# Swapping residues in an antibody against an SLH domain-containing protein

The surface that this binder covers is a patch of helices and loops on an SLH domain-containing protein from Bacillota, where charged side chains lie among nonpolar ones. The binder is an antibody Fv. Every structure and binding outcome here comes from computation rather than experiment.

Target sequence: MTREQMAVLLYRYAGYQMADTIDRAPLDSFPDSSKVSDWAYEAMSWAVAQGILTGSANGTVIMLNPTGSATRAELATVLMRYQER

Starting binder: VH: DVQLQESGPSLVKPSQTLSLTCSVTGDSVSRKYWSWIRKFPGNRLEYMGYVNLSGSPSYNPSLKSRISITRDTSKNQYYLDLNSVTTEDTATYYCANYAPFYWGQGTLVTVSA VL: DIVLTQSPATLSVTPGNSVSLSCRASQSVRRFLHWYQQKSHESPRLLIKYGTELDSGIPSRFRGRGRGTRFRLSINSVETEDFGMYFCQQSFKSPHTFGGGTKLEIK

Predicted complex (target, then binder):
Amino acid sequence: MTREQMAVLLYRYAGYQMADTIDRAPLDSFPDSSKVSDWAYEAMSWAVAQGILTGSANGTVIMLNPTGSATRAELATVLMRYQER
Amino acid sequence: DVQLQESGPSLVKPSQTLSLTCSVTGDSVSRKYWSWIRKFPGNRLEYMGYVNLSGSPSYNPSLKSRISITRDTSKNQYYLDLNSVTTEDTATYYCANYAPFYWGQGTLVTVSA
Amino acid sequence: DIVLTQSPATLSVTPGNSVSLSCRASQSVRRFLHWYQQKSHESPRLLIKYGTELDSGIPSRFRGRGRGTRFRLSINSVETEDFGMYFCQQSFKSPHTFGGGTKLEIK
């Protein structure tokens, strides 16, 4: 499962629970934002705005890494951040 | 039921600093991206900038040398400082969320000698 | 900056008729185009988000269409409460930008 797929699943889950899914954050400040699929862009922007999904460091640059694999540990971290909201 | 309320002076003299406060109720100022927008006479809207979840700001390049957006999590407020104002900074100033999908009531600031 | 061009600047309409407002972006904003209504002495009110999504509490006579660079806001059977200013706004690329507005007025 990619990081952008994980964001879409959480976004859909939040919508199912009637949670607020209105906020968005800038993705264009991330150098790899062009790699975000059209179908995932809204969910990624929401997840960043909620603080659920943070960028990953690549040297001094923070990346979205949307096509990167989401690990079991990463999914657990993201779910924990979501539940703390 | 997030509510945003602008406060500050309605009249500022040229060359002074325009300082506004946004009071946030119904959510923590640290949980969302928050922004300032202004509407000039003649219905032109300008997105001035925002603060992110960690309190770091981003500014419209047209204002970068003059603008400061900061926050105070203990008061649940965030602030606009606009330096060296001119009569062209006369506008209604709004606080809002990042998008901005929901807005405060707005406050008219007139810059006049 | 992404320039949003709204047309027409003013639209005069008799209540009960339908209208369509245009917003054109200088480059693609994907679906990150939103529509607001602003009446005199009021804050902007969100109508449509992400090109087509009706905001909660907005009457179904409002409809948004488009993606990329070309967007439209339609109002079926305009009511007297609908007169005022309409703005489009993009949130795809910083800085966010607004259109110049369309004034909807009674004919």
């Amino acid at each position: 499962m990619t990081r952008e797929q994980m964001a879409v699943l959480l976004y859909r889950y939040a919508g199912y629970q009637m949670a607020d899914t209105i906020d968005r954050a800038p993705l264009d400040s991330f150098p790899d934002s062009s790699k975000v699929s059209d179908w995932a862009y809204e969910a990624m922007s929401w997840a960043v705005a909620q603080g659920i999904l943070t960028g990953s460091a690549n040297g001094t640059v923070i990346m979205l890494n949307p096509t990167g694999s989401a690990t079991r540990a990463e999914l657990a971290t993201v779910l924990m951040r979501y539940q703390e909201r | 039921d997030v509510q945003l309320q602008e406060s500050g002076p309605s009249l500022v003299k040229p060359s002074q600093t325009l300082s506004l406060t946004c009071s946030v109720t119904g959510d923590s100022v640290s949980r969302k991206y928050w922004s300032w927008i202004r509407k000039f006479p003649g219905n032109r809207l300008e997105y001035m900038g925002y603060v992110n979840l960690s309190g770091s700001p981003s500014y419209n390049p047209s204002l970068k040398s003059r603008i400061s957006i900061t926050r105070d999590t203990s008061k649940n407020q965030y602030y606009l400082d606009l330096n060296s104002v001119t009569t062209e900074d006369t506008a209604t100033y709004y606080c809002a969320n990042y998008a901005p999908f929901y807005w405060g009531q707005g406050t008219l600031v007139t810059v006049s000698a | 900056d992404i320039v949003l061009t709204q047309s027409p600047a003013t639209l005069s309409v008799t209540p009960g008729n339908s209208v369509s407002l245009s917003c054109r972006a200088s480059q693609s904003v994907r679906r990150f185009l939103h529509w607001y209504q602003q009446k005199s002495h009021e804050s902007p009110r969100l109508l449509i988000k992400y090109g087509t999504e009706l905001d909660s509490g907005i009457p179904s006579r409002f409809r948004g269409r488009g993606r990329g660079t070309r967007f439209r806001l339609s109002i079926n059977s305009v009511e007297t409460e609908d007169f005022g200013m309409y703005f489009c706004q993009q949130s795809f690329k910083s800085p966010h930008t607004f259109g110049g507005g369309t004034k909807l007025e009674i004919k």

Binder residues carry H: for the heavy chain or L: for the light chain, and target residues have no prefix. Numbering is sequential along each chain rather than by an antibody scheme. Each round is compared with the parent sequence, the best design so far.

## Round 1: L:F32M

Problem: L:F32, in CDR-L1, rests against Y41 and E42. Does L:F32M make the binder less effective?

Solution: No, it is predicted to be more effective, and the swap is kept. Methionine contacts only Y41, while H:F101 gains contact with R24 and H:Y102 with D23. A flexible side chain may let the heavy chain settle closer.

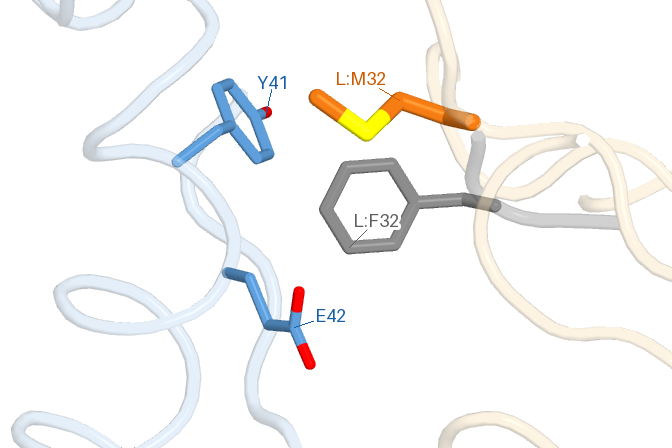
L:F32M beside Y41 and E42, with the old side chain gray, the new one orange and target residues blue. Dashes in these pictures mark polar contacts in a single prediction; the text counts only contacts that most of the models share.

## Round 2: L:R30Y

Problem: L:R30, in CDR-L1, forms a salt bridge with D38, hydrogen-bonds to the V36 backbone and leans on Y41. If we introduce L:R30Y, should we expect improvement?

Solution: No, expect a decline, so the parent sequence stays. Tyrosine merely lies against D38. Losing the charge pair and the backbone bond is the likely cost.

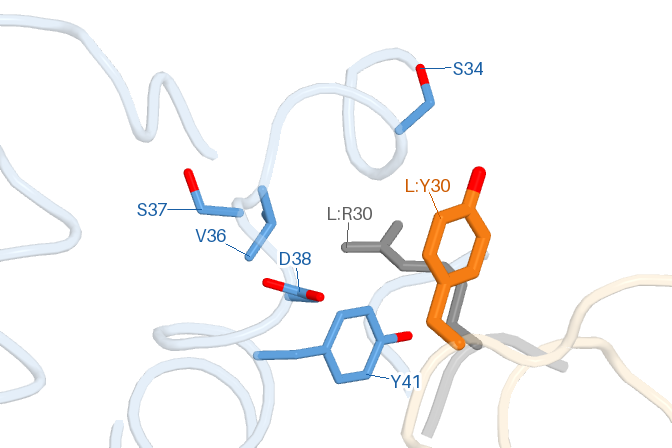
L:R30Y with V36, D38 and Y41.

## Round 3: H:R31K

Problem: H:R31, in CDR-H1, sits near R85, another positive charge. Does H:R31K leave binding better or worse?

Solution: Neither; predicted binding is about equal, and the swap is set aside. Lysine only grazes A49 and R85. It keeps the charge, which may be why little changes.

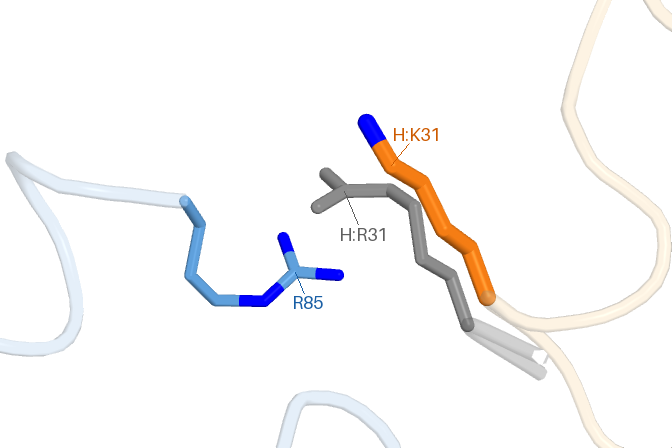
H:R31K beside R85.

## Round 4: H:Y102H

Problem: H:Y102, in CDR-H3, contacts I22 and D23 and hydrogen-bonds to the latter. Is binding lower or higher after H:Y102H?

Solution: Lower, as modelled, so tyrosine stays. Histidine scarcely reaches I22, and H:N97 also loses its hydrogen bond to D23. The smaller, polar ring is probably a poor cover for nonpolar I22.

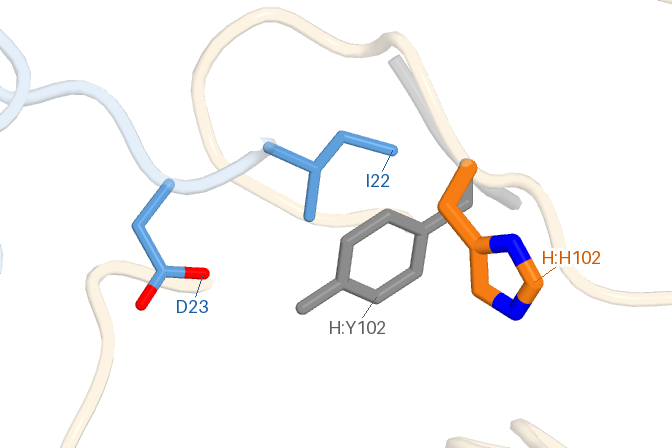
H:Y102H with I22 and D23.

## Round 5: H:Y102I and L:S94T

Problem: H:Y102 lies against I22 and bonds to D23, while L:S94, in CDR-L3, hydrogen-bonds to D28 through both backbone and side chain. Do H:Y102I and L:S94T together make the binder less effective?

Solution: Yes, it is predicted to be less effective, and the parent sequence stands. The variant has no reliable placement on the target, so contacts cannot explain the result.

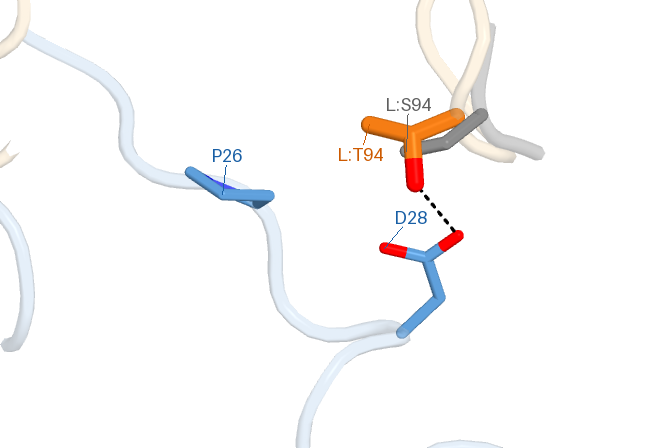
L:S94T with P26 and D28.

## Round 6: H:Y98V, H:F101W, L:E53S and L:F92Y

Problem: In CDR-H3, H:Y98 covers R24, A25 and P26, and H:F101 meets I22 and R24. L:E53, in CDR-L2, lies near the likewise negative E42, and L:F92, in CDR-L3, brushes D28 and Y41. With H:Y98V, H:F101W, L:E53S and L:F92Y, should we expect improvement?

Solution: Yes, improvement is expected, and all four are carried forward. H:V98 touches P26, H:W101 holds I22 and R24, L:S53 has no lasting contact, and L:Y92 skims D28, S34 and Y41. H:N97 loses its bond to D23, and H:Y102 its packing there. Tryptophan's broader ring and reduced repulsion at E42 may both help, but this round cannot separate the swaps.

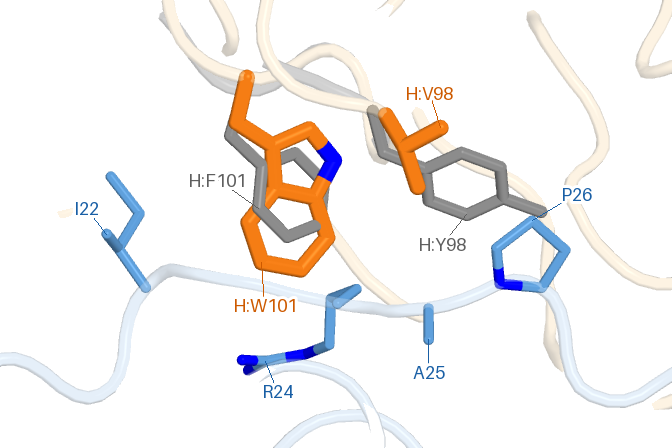
H:Y98V and H:F101W with I22, R24, A25 and P26.

## Round 7: H:Y33L, H:L53Y, H:A99G and H:W101L

Problem: H:Y33, in CDR-H1, spans A25, P26 and A49, and H:L53, in CDR-H2, brushes V48 through G51. In CDR-H3, H:A99 meets R24, and H:W101 covers I22 and R24. Do H:Y33L, H:L53Y, H:A99G and H:W101L leave binding better or worse?

Solution: Worse, by prediction, and none is kept. The binder shifts, with H:Y53 bonding to the V48 backbone and H:Y50 to D28 and S29. However, H:L33 misses A49, H:G99 and H:L101 make no stable contact, H:K32 leaves D23, and H:Y102 leaves I22. The loosened hold on the I22–R24 loop probably outweighs the new bonds, though no single swap can be blamed.

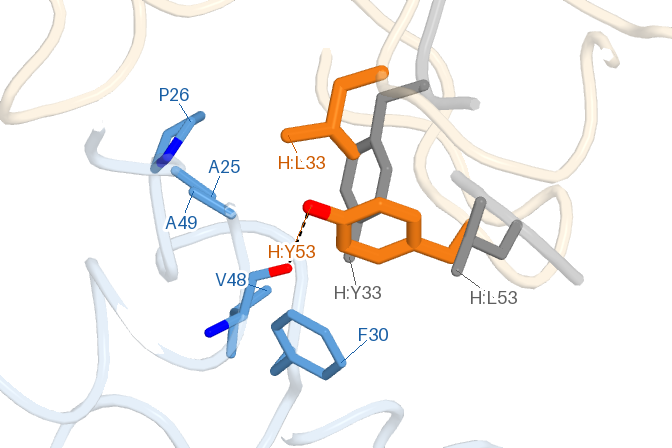
H:Y33L and H:L53Y near A25, P26, V48 and A49, with the old binder laid onto the new pose.

## Round 8: H:L53T

Problem: H:L53 lightly touches V48, A49, Q50 and G51, where a target helix ends. Is binding lower or higher after H:L53T?

Solution: Predicted binding is lower, so leucine stays. Threonine grazes only A49. It is shorter and more polar, which suggests that leucine's light contacts are worth something.

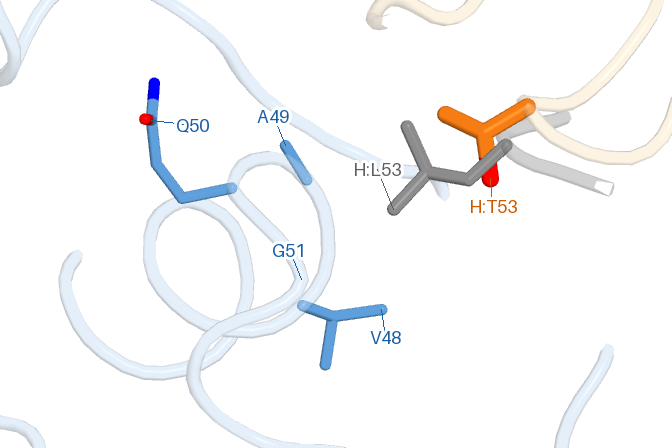
H:L53T with V48, A49, Q50 and G51.

## Round 9: H:W101F

Problem: H:W101 lies across I22 and R24. Does H:W101F, a return to the starting residue, make the binder less effective?

Solution: Yes, less effective in the prediction, and tryptophan remains. Phenylalanine makes no steady contact here. H:V98 gains R24, but H:A99 loses it, H:Y102 loses its D23 bond, and acidic H:D27 approaches D20 and D23. This reversal isolates one swap from round 6 and suggests that the larger ring helps seat CDR-H3.

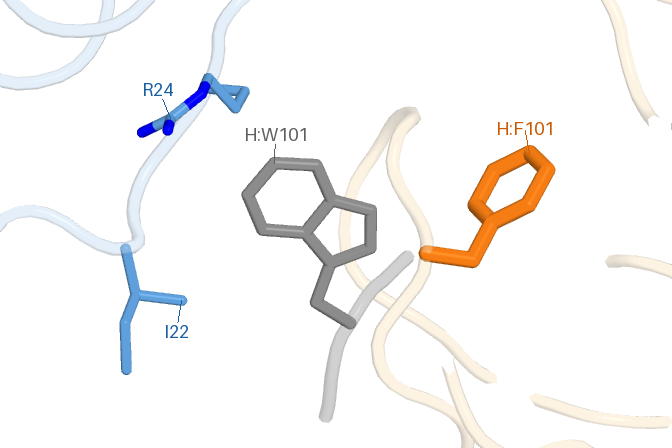
H:W101F with I22 and R24.

## Round 10: H:Y102I and L:S94T

Problem: In the current parent sequence, H:Y102 touches I22 and bonds to D23, and L:S94 bonds to D28. If we introduce H:Y102I and L:S94T here, should we expect improvement?

Solution: Yes, improvement is expected, and both are kept. Isoleucine holds I22 without the D23 bond. Threonine preserves the D28 bonds and adds packing against P26 and D28, plausibly through its extra methyl group. Elsewhere, L:R31 meets D38 and H:D27 nears D20. The same pair fares worse in round 5, so its value appears to depend on the round 6 swaps.

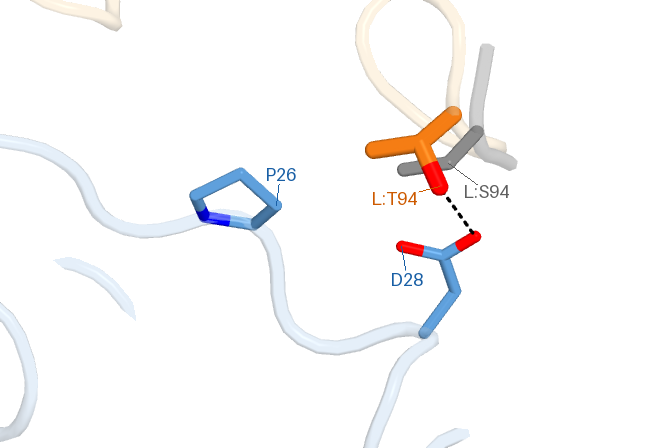
L:S94T beside P26 and D28.

## Round 11: L:M32S and L:Y92I

Problem: L:M32 rests on Y41, while L:Y92 skims D28, S34 and Y41. Do L:M32S and L:Y92I leave binding better or worse?

Solution: Neither; computed binding is about equal, and the parent sequence stays. Serine hardly reaches Y41, isoleucine settles against it, and L:R30 loses a bond to the S34 backbone. One Y41 contact may compensate for the other.

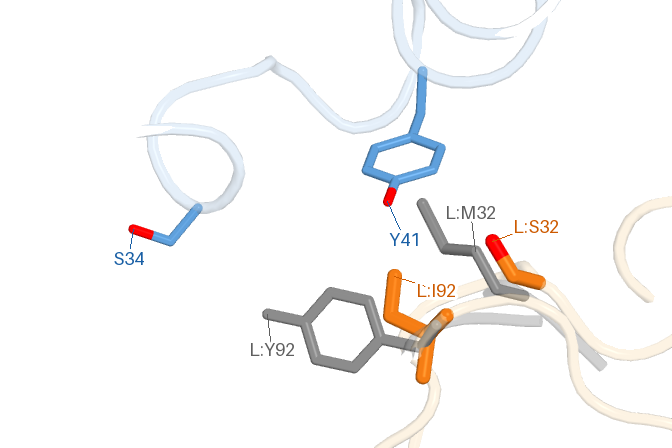
L:M32S and L:Y92I with S34 and Y41.

## Round 12: L:R30K

Problem: L:R30 pairs with D38 and bonds to the backbones of S34 and V36. Is binding lower or higher after L:R30K?

Solution: Lower, as predicted here, so arginine stays. Lysine retains D38 and S34 but loses V36. The L:R31 contact with D38 and the L:K49 salt bridge with E42 also disappear. Charge alone seems insufficient, perhaps because arginine's forked tip can reach more partners at once.

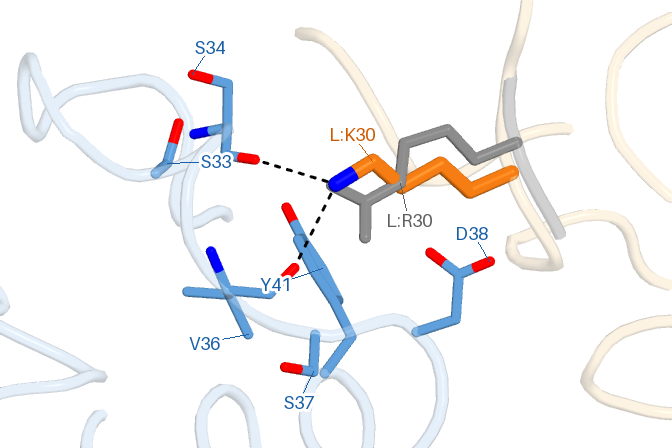
L:R30K with S34, V36 and D38.

## Round 13: H:K32R

Problem: H:K32, in CDR-H1, forms salt bridges with D20 and D23 and lies against D23. Does H:K32R make the binder less effective?

Solution: No, it is modelled as more effective, and the swap is kept. Arginine has the same partners, so its contacts alone do not explain the gain. H:D27 no longer sits close to D20, which may ease repulsion.

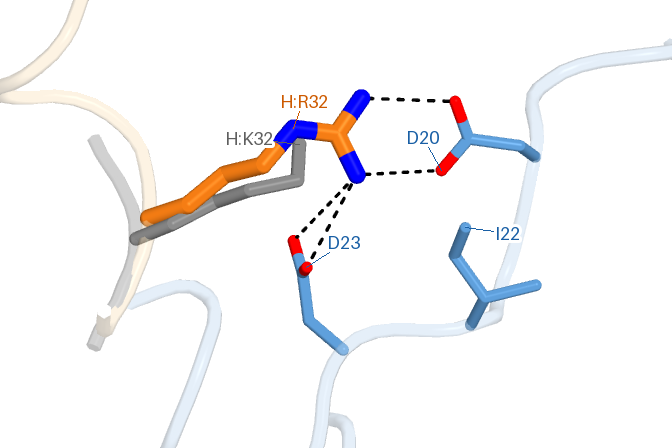
H:K32R with D20, I22 and D23.

## Round 14: H:R32N

Problem: H:R32 now bridges to D20 and D23. If we introduce H:R32N, should we expect improvement?

Solution: No, expect a decline; arginine remains. Asparagine touches and hydrogen-bonds to D23, but the salt bridges vanish. H:D27 nears D23, and H:L53 closes on A49. A neutral amide probably cannot replace a positive charge beside this acidic loop.

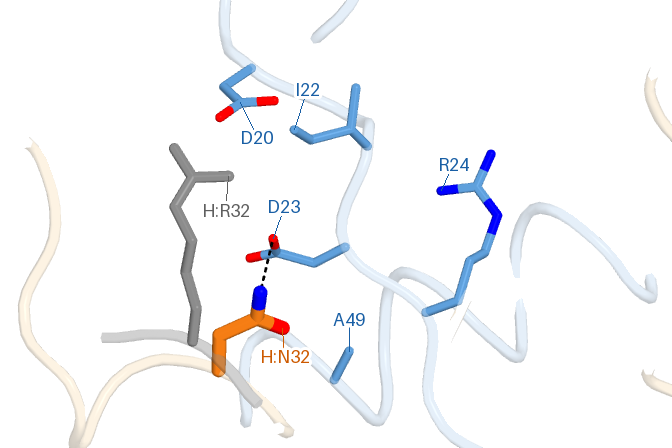
H:R32N with D20, D23 and A49.

## Round 15: H:Y33H

Problem: H:Y33 covers A25, P26 and A49. Does H:Y33H leave binding better or worse?

Solution: Far worse, by prediction, and the swap is dropped. Histidine keeps only A25. Tyrosine's larger ring likely suits this nonpolar patch because it spans from the loop to the neighbouring helix.

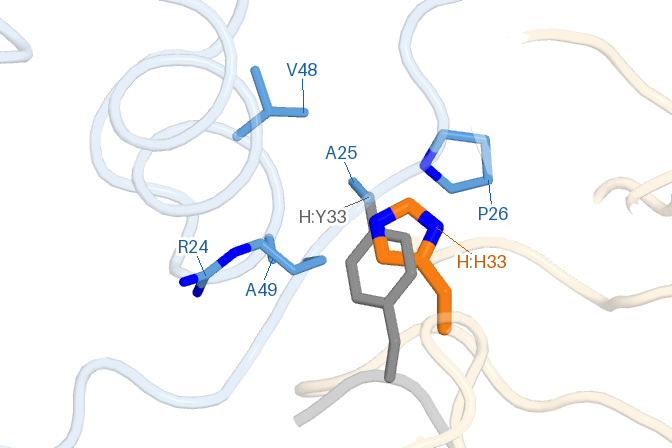
H:Y33H with A25, P26 and A49.

## Round 16: L:R30L

Problem: L:R30 holds D38 by a salt bridge and the V36 backbone by a hydrogen bond. Is binding lower or higher after L:R30L?

Solution: Computed binding is lower, and the parent sequence stands. Leucine only brushes D38 and Y41, and L:K49 parts from both E42 and the like-charged R24. As with tyrosine and lysine, the likely problem is that the replacement cannot bond to both D38 and V36.

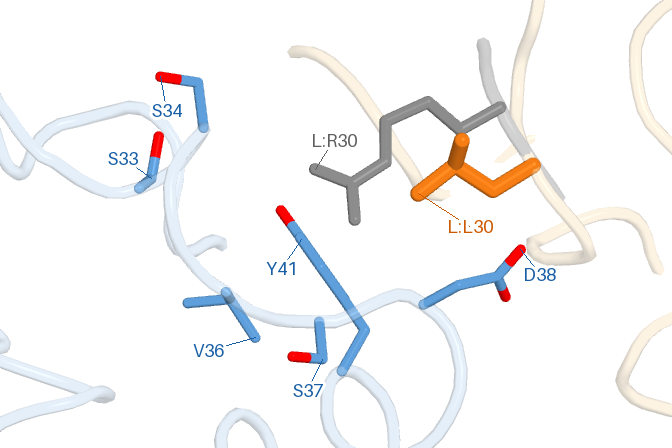
L:R30L with V36, D38 and Y41.

## Round 17: H:Y33T and L:R30K

Problem: H:Y33 lies over A25, P26 and A49, while L:R30 engages V36 and D38. Do H:Y33T and L:R30K make the binder less effective?

Solution: Yes, it is predicted to be far less effective, and neither is kept. No dependable bound structure emerges, so there are no contacts to interpret. Rounds 12 and 15 suggest that both positions could contribute.

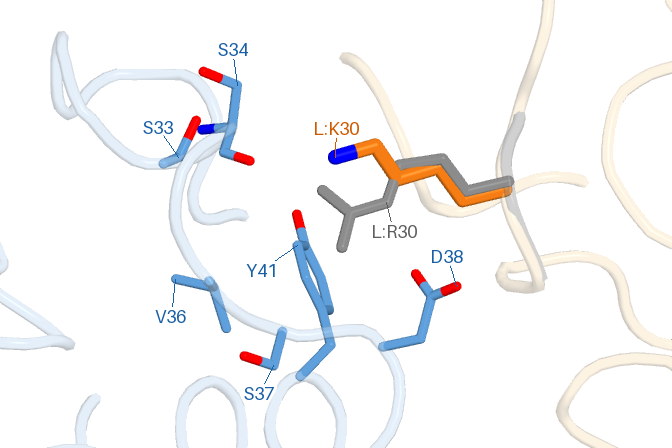
L:R30K near V36, D38 and Y41, with the variant laid onto the earlier design's pose.

## Round 18: H:L53K and L:K49M

Problem: H:L53 skims V48 through G51. L:K49, in the framework, pairs with E42 but sits near positive R24. With H:L53K and L:K49M, should we expect improvement?

Solution: No, expect a decline; the parent sequence stays. H:K53 touches Q50 and bonds to its backbone, while L:M49 has no lasting contact. H:R32 gains I22, but H:N97 loses its bond to the I22 backbone, H:A99 leaves R24, and H:D27 nears D20. The lost E42 salt bridge may matter, though neither swap is tested alone.

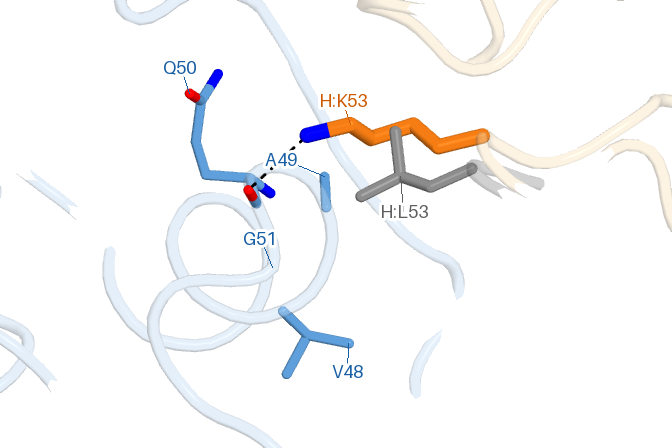
H:L53K with V48, A49, Q50 and G51.

## The resulting design

The best design is the one from round 13, carrying H:K32R, H:Y98V, H:F101W, H:Y102I, L:F32M, L:E53S, L:F92Y and L:S94T. It is predicted to bind far better than the start, with moderate confidence in the modelled interface.

Final binder: VH: DVQLQESGPSLVKPSQTLSLTCSVTGDSVSRRYWSWIRKFPGNRLEYMGYVNLSGSPSYNPSLKSRISITRDTSKNQYYLDLNSVTTEDTATYYCANVAPWIWGQGTLVTVSA VL: DIVLTQSPATLSVTPGNSVSLSCRASQSVRRMLHWYQQKSHESPRLLIKYGTSLDSGIPSRFRGRGRGTRFRLSINSVETEDFGMYFCQQSYKTPHTFGGGTKLEIK

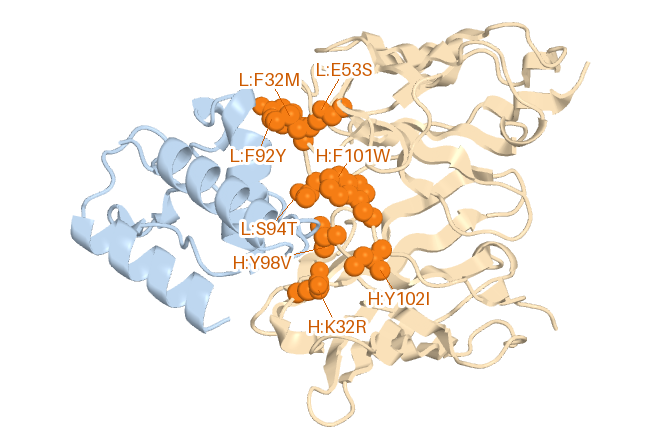
The whole final complex, with the target pale blue, the binder pale orange and side chains that differ from the start as orange spheres.

## What this target wants

The predictions favor arginine facing the target's acidic sites, at H:32 for D20 and D23 and at L:30 for D38 and the V36 backbone. Even lysine does less well at either position.

They also favor broad aromatic rings over the I22–P26 loop, with tyrosine at H:33 across A25, P26 and A49, and tryptophan at H:101 against I22 and R24. Methionine at L:32 suits Y41, and leucine is preferred to threonine at H:53. Isoleucine at H:102 against I22 and threonine at L:94 against P26 and D28 are favored as a pair, but only with the round 6 swaps in place.

Above all, the predictions argue against shrinking H:Y33. They also discourage shrinking H:W101 or removing the charge at H:32 or L:30. New hydrogen bonds near V48 and Q50 do not rescue variants that give up contacts on the I22–R24 loop.